The starting design is a 73-residue minibinder of four helices, set against a group of loops on a DUF2141 domain-containing protein from Cyanobacteriota. Nothing here is measured: structures and outcomes alike are computed predictions.

Target sequence: MQKTMFATLTALAGLIIPMSVQANPSGNLRIVVDGTRQQQGQVCVSLFGGSQGFPDRGDRAVRAQCVPVGKGRTAVTFQNIAFGNYAIAVYHDRNGNGKLDRNFLGIPTEGFGFSRNPVIRTGAPRFNEAAVFVAGTETTAQIQLQYF

Starting design: SEDEAAVDEFLSAIAAPAPPGRFMRLFSRAHARLGFERLYELLLKGSRKYPDNERVRQFIAEMKEQHAERQRQ

Here is the predicted structure of the unmutated complex.
């Protein structure tokens, strides 16, 4: 007798809105390198997330990739780059040793370049002079190699 | 001239010990102003002041190789 069983409010219907499935927003960074003088060797690209080690310490790059020199332009893509500011250093590694060759004075002897194509008048650029902002599904940077 | 003076400063820094980074700075500035061909001419001319300096000779030999490579273009 006396059914004081109150209806359980089992309305557990999806009150929780799913958060974004991505922990960090990211996109692809496509780099197009122009101005290689020879098809020999590879083009190496280093991606820096801050000023530390830029541009000389490739071991401090957050991403790095070498690809064979393209017939005309050389394209390099980094996938899933977290949104943010990055400086890009590029060099033509003609002998395949994985380094930007320099003479005994520290002056580059191979082709090199940086994002935003700064004019090289007082040495290597600072990070903020080369920084590009990655903030979409795809960001493209064109970099012109220069040779001394 | 002003261009000759800039090249002479660079060569004098090669001929004597100089702080790190100075060579890249001086060379980059001269190259940006003059381009390779004019810079090369002035380097050869100014290097005559250092006929027995091993470092200057080594650098000039390197520049000659780069010039020759450019001419094969």
């Amino acid at each position: 007798m006396q059914k004081t069983m109150f209806a359980t409010l089992t309305a557990l219907a999806g009150l929780i809105i799913p958060m974004s499935v991505q922990a960090n927003p990211s996109g692809n960074l496509r780099i197009v390198v122009d101005g290689t003088r020879q098809q020999q060797g590879q083009v190496c690209v280093s991606l820096f997330g801050g000023s530390q080690g830029f541009p000389d310490r490739g071991d401090r790059a957050v991403r790095a990739q070498c690809v064979p020199v393209g017939k005309g332009r050389t394209a390099v893509t980094f996938q899933n780059i977290a949104f943010g500011n990055y400086a890009i250093a590029v060099y033509h590694d003609r002998n395949g040793n994985g380094k930007l060759d320099r003479n005994f004075l520290g002056i580059p002897t191979e082709g090199f370049g940086f994002s935003r194509n700064p004019v090289i008048r007082t040495g290597a650029p600072r990070f903020n002079e080369a920084a590009v902002f990655v903030a979409g599904t795809e960001t493209t940077a064109q970099i012109q190699l220069q040779y001394f | 001239s002003e261009d000759e003076a800039a090249v002479d400063e660079f060569l004098s820094a090669i001929a004597a010990p100089a702080p790190p980074g100075r060579f890249m700075r001086l060379f980059s500035r001269a190259h940006a102003r003059l381009g390779f061909e004019r810079l090369y001419e002035l380097l050869l001319k100014g290097s005559r002041k250092y006929p027995d300096n091993e470092r200057v000779r080594q650098f000039i030999a390197e520049m000659k190789e780069q010039h020759a490579e450019r001419q094969r273009q």

The binder's F10 and I14 in helix 1, F23, M24 and F27 in helix 2, and R55, Q58 and F59 in helix 4 gather around a hydrophobic target loop bearing F104, L105, I107 and P108. Helix 2 also runs along target residues I120 to G123, where binder R29 and target R121 share a backbone hydrogen bond. Helices 2 and 4 both reach the target's last residue, F148. Each design below is compared with its parent, the best design up to that point.

The first mutation, E62R, reverses the charge of a helix 4 glutamate that only grazes target N103. For this variant, predicted affinity falls sharply relative to the parent. No reliable bound arrangement emerges. The longer, positive side chain may be hard to accommodate here, but so slight an original contact does not explain the size of the loss.

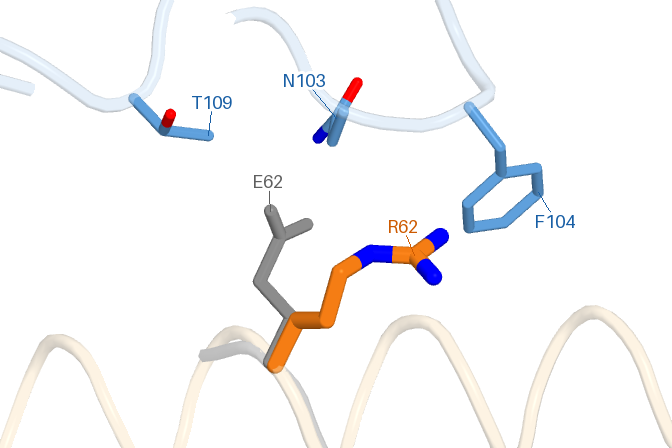
E62R is overlaid on the parent's pose beside target N103, F104 and T109, with the old side chain gray, the new one orange and target residues blue. These views use one predicted model apiece and draw its polar contacts as dashes; the text goes by what most predictions agree on, which may be fewer bonds.

R70K replaces a helix 4 arginine that hydrogen-bonds to the backbone of target F148 and lies near the like charge of target R37. Introducing it is predicted to lower binding greatly, and the binder can no longer be placed with confidence. Since lysine keeps the charge, arginine's reach and hydrogen-bonding geometry are probably what matter.

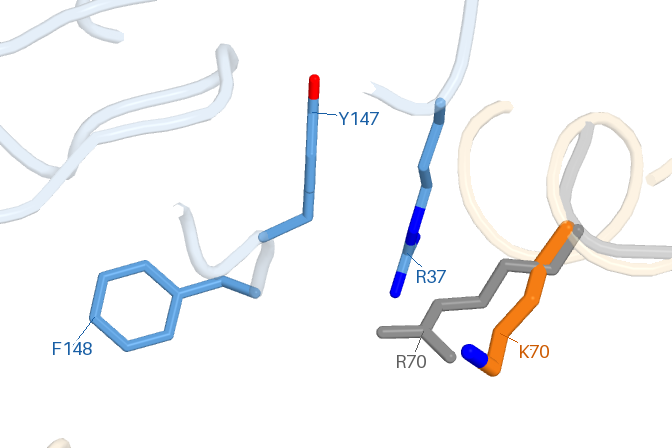
R70K is overlaid on the parent's pose near target R37, Y147 and F148.

In helix 2, A32W enlarges an alanine that brushes target I120 and R121. Once it is introduced, the binder is modelled as neither tighter nor weaker. The tryptophan rests on target V119 and R121, while binder S28 trades target I120 for T122. There seems to be room for bulk but no net reward, and the alanine stays.

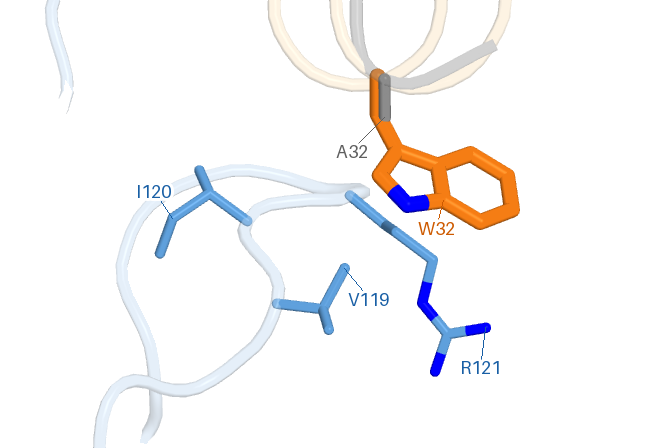
A32W is shown with target V119, I120 and R121.

Q66Y puts an aromatic ring in helix 4, where glutamine makes marginal contact with target T109 and F148. Should it be made, recognition of the target is expected to deteriorate severely. No convincing complex forms in the model, perhaps because the rigid ring is too large for the space beside the target's terminus.

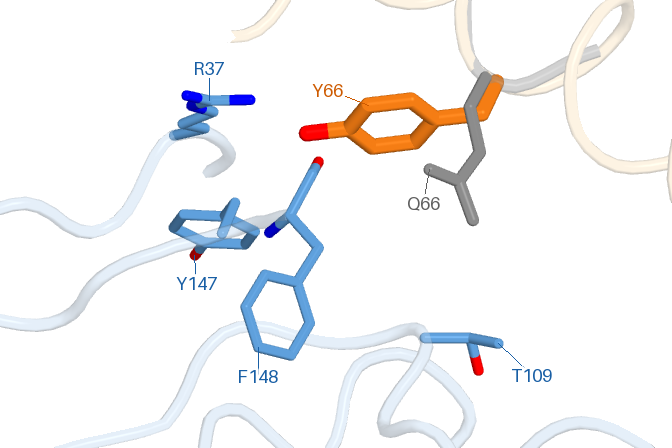
Q66Y is overlaid on the parent's pose near target R37, T109, Y147 and F148.

E69A removes a helix 4 carboxylate that forms a salt bridge with target R94. Computed affinity for this variant stays level, and the parent is retained. Alanine makes no lasting contact, so the bridge apparently contributes little, as is common when the charged partners can be solvated by water instead.

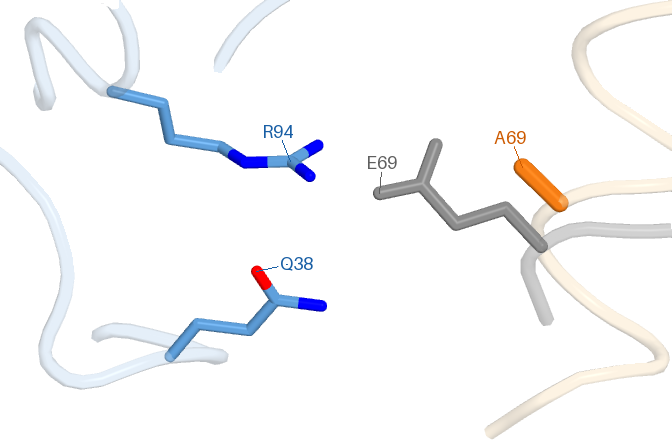
E69A is shown with target Q38 and R94.

F23L exchanges a helix 2 ring that lies against target L105 for a smaller, branched side chain. Introducing it is predicted to raise binding. Leucine keeps the L105 contact, and neighbouring binder M24 now reaches target I107, suggesting that less bulk lets the helix settle more snugly on the loop. This design becomes the parent.

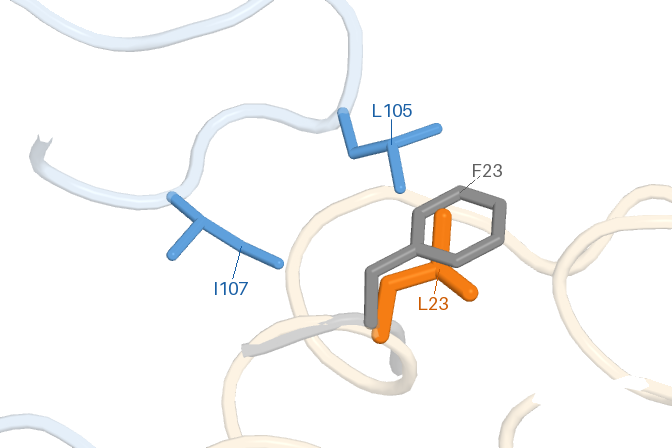
F23L is shown with target L105 and I107.

H31F changes a helix 2 histidine that leans on target F148. With phenylalanine in place, predicted binding is neither tighter nor weaker, and the histidine is kept. The new ring meets F148 too, so histidine's polar nitrogens appear dispensable.

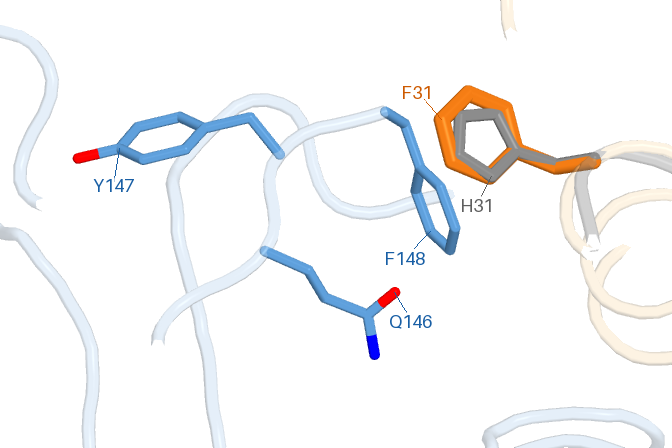
H31F is shown with target Q146, Y147 and F148.

In helix 1, F10M substitutes a flexible chain for the ring that contacts target I107. Should this be done, modelled recognition deteriorates greatly. The binder has no well-defined position on the target. Hydrophobicity alone seems insufficient, and the ring's shape may support both this contact and the binder's own core.

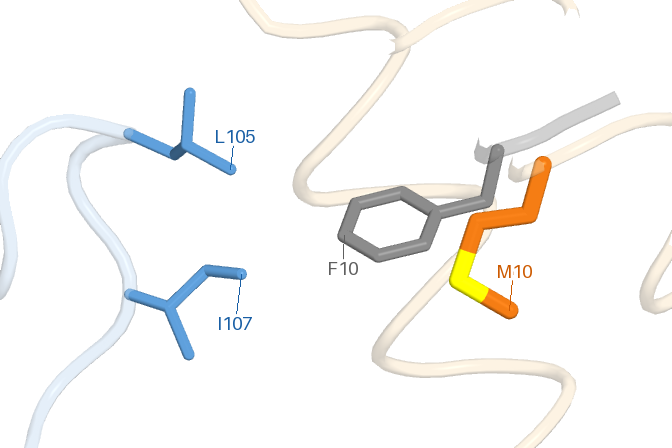
F10M is shown with target L105 and I107.

H31Q returns to the histidine beside target F148, this time with an amide. The variant's predicted affinity falls far below the parent's, and its placement becomes uncertain. As histidine and phenylalanine both serve here and glutamine does not, the likely requirement is an aromatic ring against F148.

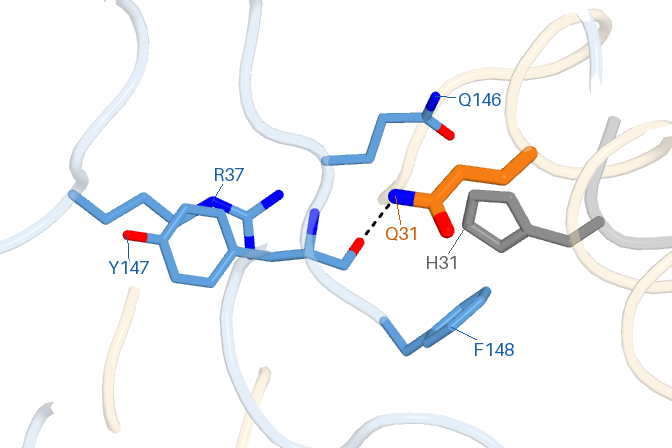
H31Q is shown with target R37, Q146, Y147 and F148.

I14V trims one carbon from a helix 1 residue that touches target L105. Introducing it is expected to leave binding intact. Valine still reaches L105, which probably suffices, although binder E62 loses its contact with target N103. The mutation is not carried forward.

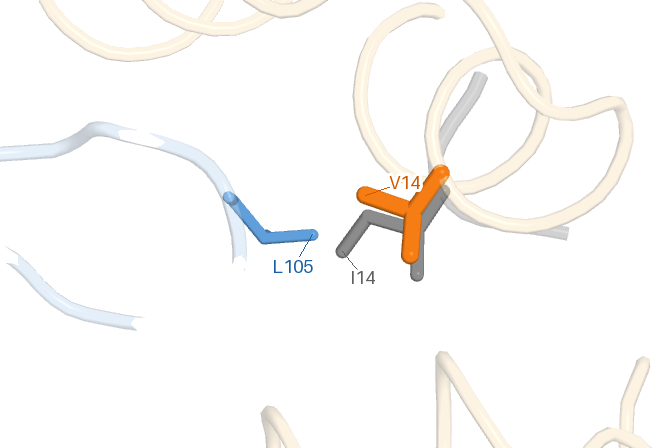
I14V is shown with target L105.

F27E places a carboxylate in helix 2 where a ring meets both target I107 and F148. Once it is introduced, the design is predicted to be a far weaker binder, with no dependable docked structure. A charge between these nonpolar side chains would presumably shed its water without finding a partner in return.

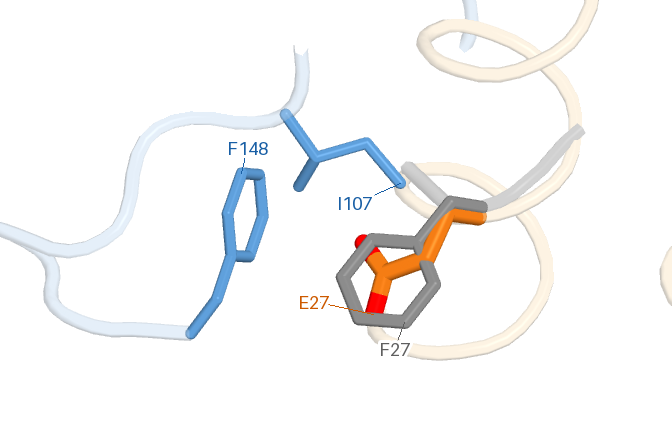
F27E is overlaid on the parent's pose near target I107 and F148.

R38K alters a helix 3 arginine that has no persistent contact with the target. Should it be made, recognition is predicted to continue essentially unaltered. Lysine also stays clear of the target, which probably explains the tolerance, and the contact between binder E62 and target N103 again lapses without evident cost. The parent stands.

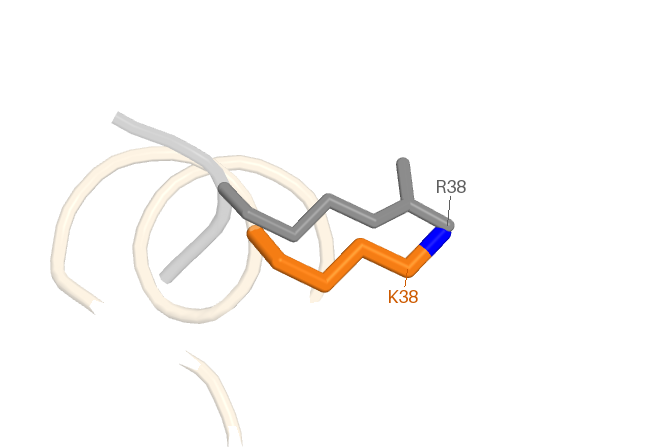
R38K is shown with no target residue near enough to draw.

R33E reverses the charge of a helix 2 arginine that likewise makes no sustained target contact. For this variant, computed affinity rises. The glutamate forms a salt bridge with target R121, and binder S28 regains contact with that residue. The benefit plausibly comes from exchanging a like charge near R121 for a complementary one. R33E joins F23L in the new parent.

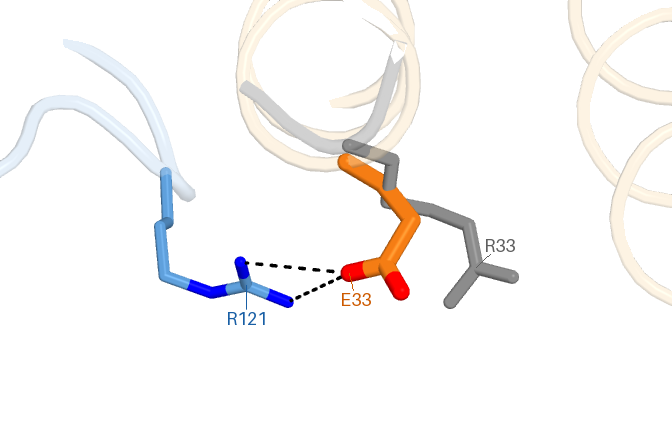
R33E is shown with target R121.

In helix 4, R55F replaces an arginine that lies against target F104. Introducing it lowers predicted binding steeply. The new ring still meets F104, and binder E62 now touches F104 as well, so the contacts do not account for the loss. Arginine may be better suited because it can cover a ring while keeping its charged end in water.

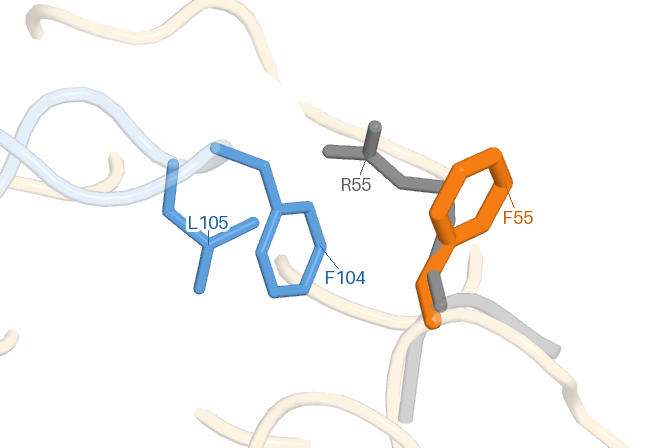
R55F is shown with target F104 and L105.

S28V puts a branched, nonpolar residue in helix 2, where serine nestles against target I120 and R121. Once it is introduced, the binder becomes weaker in the model. Valine keeps both contacts and adds target T122 and F148, and binder E69 gains a hydrogen bond to target Q38. However, binder F10 parts from target I107 and binder M24 from target F148, as though the added bulk levers established hydrophobic contacts apart.

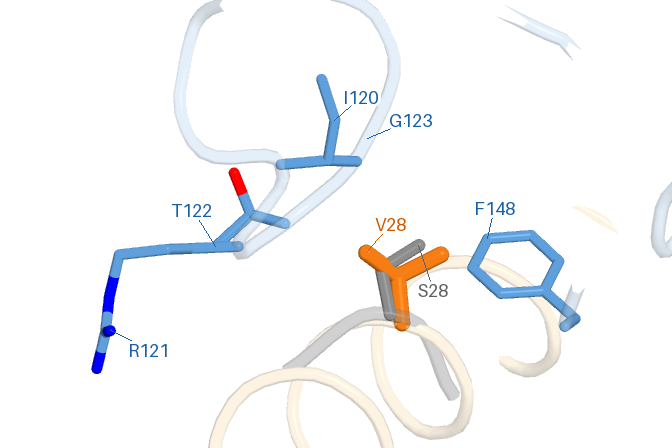
S28V is shown with target I120, R121, T122, G123 and F148.

Q66N shortens by one methylene the helix 4 glutamine that just reaches target F148. Should it be made, recognition is expected to improve. Asparagine hydrogen-bonds to the F148 backbone, binder F36 settles against the same residue, and binder S28 and R70 gain hydrogen bonds to the backbone of target G123 and Y147, respectively. Taken with the tyrosine result, this suggests a confined site suited to a compact amide. The parent now carries Q66N as well.

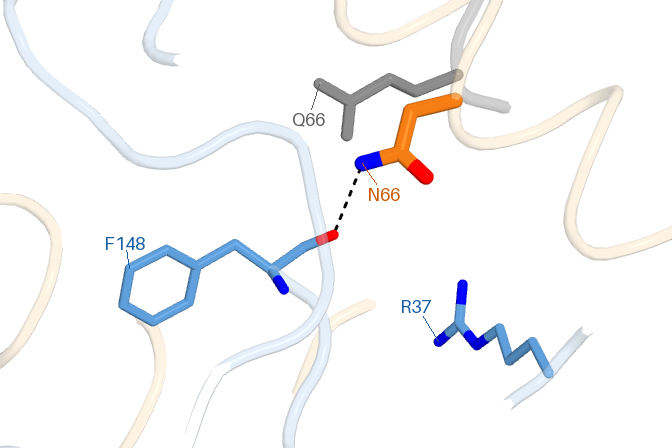
Q66N is shown with target R37 and F148.

Q58L changes a helix 4 glutamine resting on target F104 to a hydrophobic residue. The variant's predicted affinity stays level with the parent's. Leucine makes the same contact, so polarity seems to matter little here, and the glutamine remains.

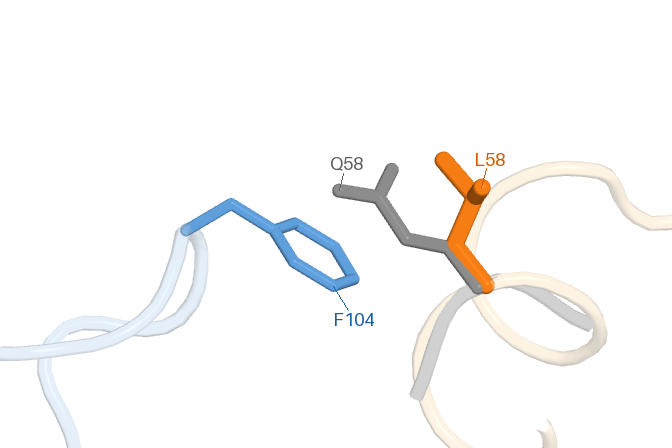
Q58L is shown with target F104.

S28M lengthens the serine that now touches target I120 and hydrogen-bonds to the backbone of target G123. Introducing it is predicted to lower binding drastically. Methionine contacts target I120, G123 and F148 but lacks the hydroxyl for that bond. Binder F10 again loses target I107, and binder M24 loses target G123 and F148. As with valine, a larger residue appears to make its own contacts at the expense of better ones.

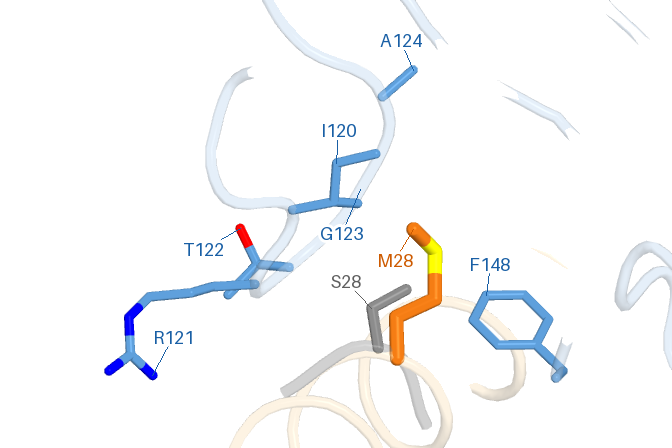
S28M is shown with target I120 through A124 and F148.

R70E reverses the charge near target R37, replacing the arginine that now hydrogen-bonds to the backbone of target Y147 and F148. Once it is introduced, the modelled binder becomes much weaker. Glutamate does form a salt bridge with R37, but arginine's backbone bonds disappear, as does the bond from binder S28 to target G123. Together with the lysine result, this suggests that holding the target's terminal backbone outweighs relieving the repulsion.

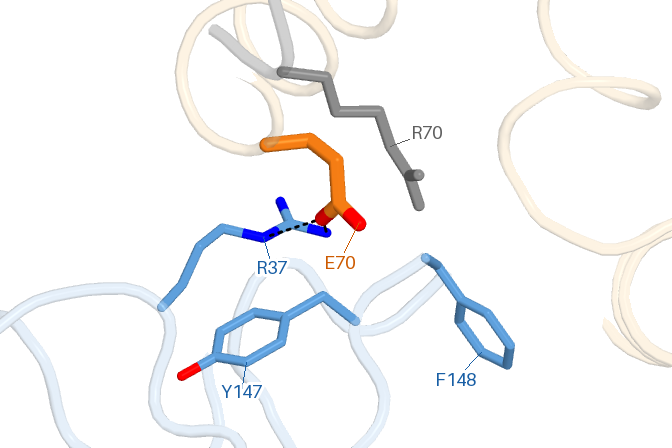
R70E is shown with target R37, Y147 and F148.

The best design overall combines F23L, R33E and Q66N. It is predicted to bind far better than the starting design, and its interface is modelled with confidence.

Final design: SEDEAAVDEFLSAIAAPAPPGRLMRLFSRAHAELGFERLYELLLKGSRKYPDNERVRQFIAEMKENHAERQRQ

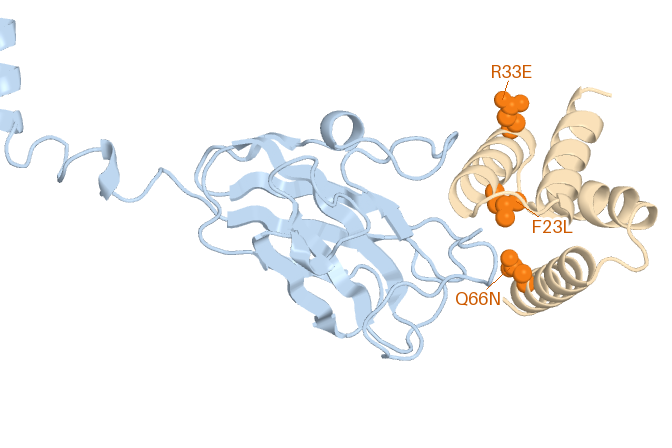
The final complex is shown with the target pale blue, the binder pale orange and the side chains that differ from the start as orange spheres.

Against this target, the predictions favor a closely fitted nonpolar surface over L105, I107 and F148. On the binder, that means phenylalanine at 10 and 27, an aromatic ring at 31, leucine in preference to phenylalanine at 23, and isoleucine or valine at 14. Beside target F104, arginine is strongly preferred to phenylalanine at binder position 55, while 58 accepts glutamine or leucine.

The favored polar residues mostly address the target's backbone: a small serine at binder position 28 for G123, asparagine at 66 for F148, and arginine at 70 for Y147 and F148. Glutamate at 33 complements target R121, whereas the salt bridge from position 69 appears optional. The predictions disfavor added bulk at binder positions 28 and 66, an acidic residue at 27, arginine at 62, loss of the ring at 10 or 31, and lysine or glutamate at 70, even where the replacement offers a new contact of its own.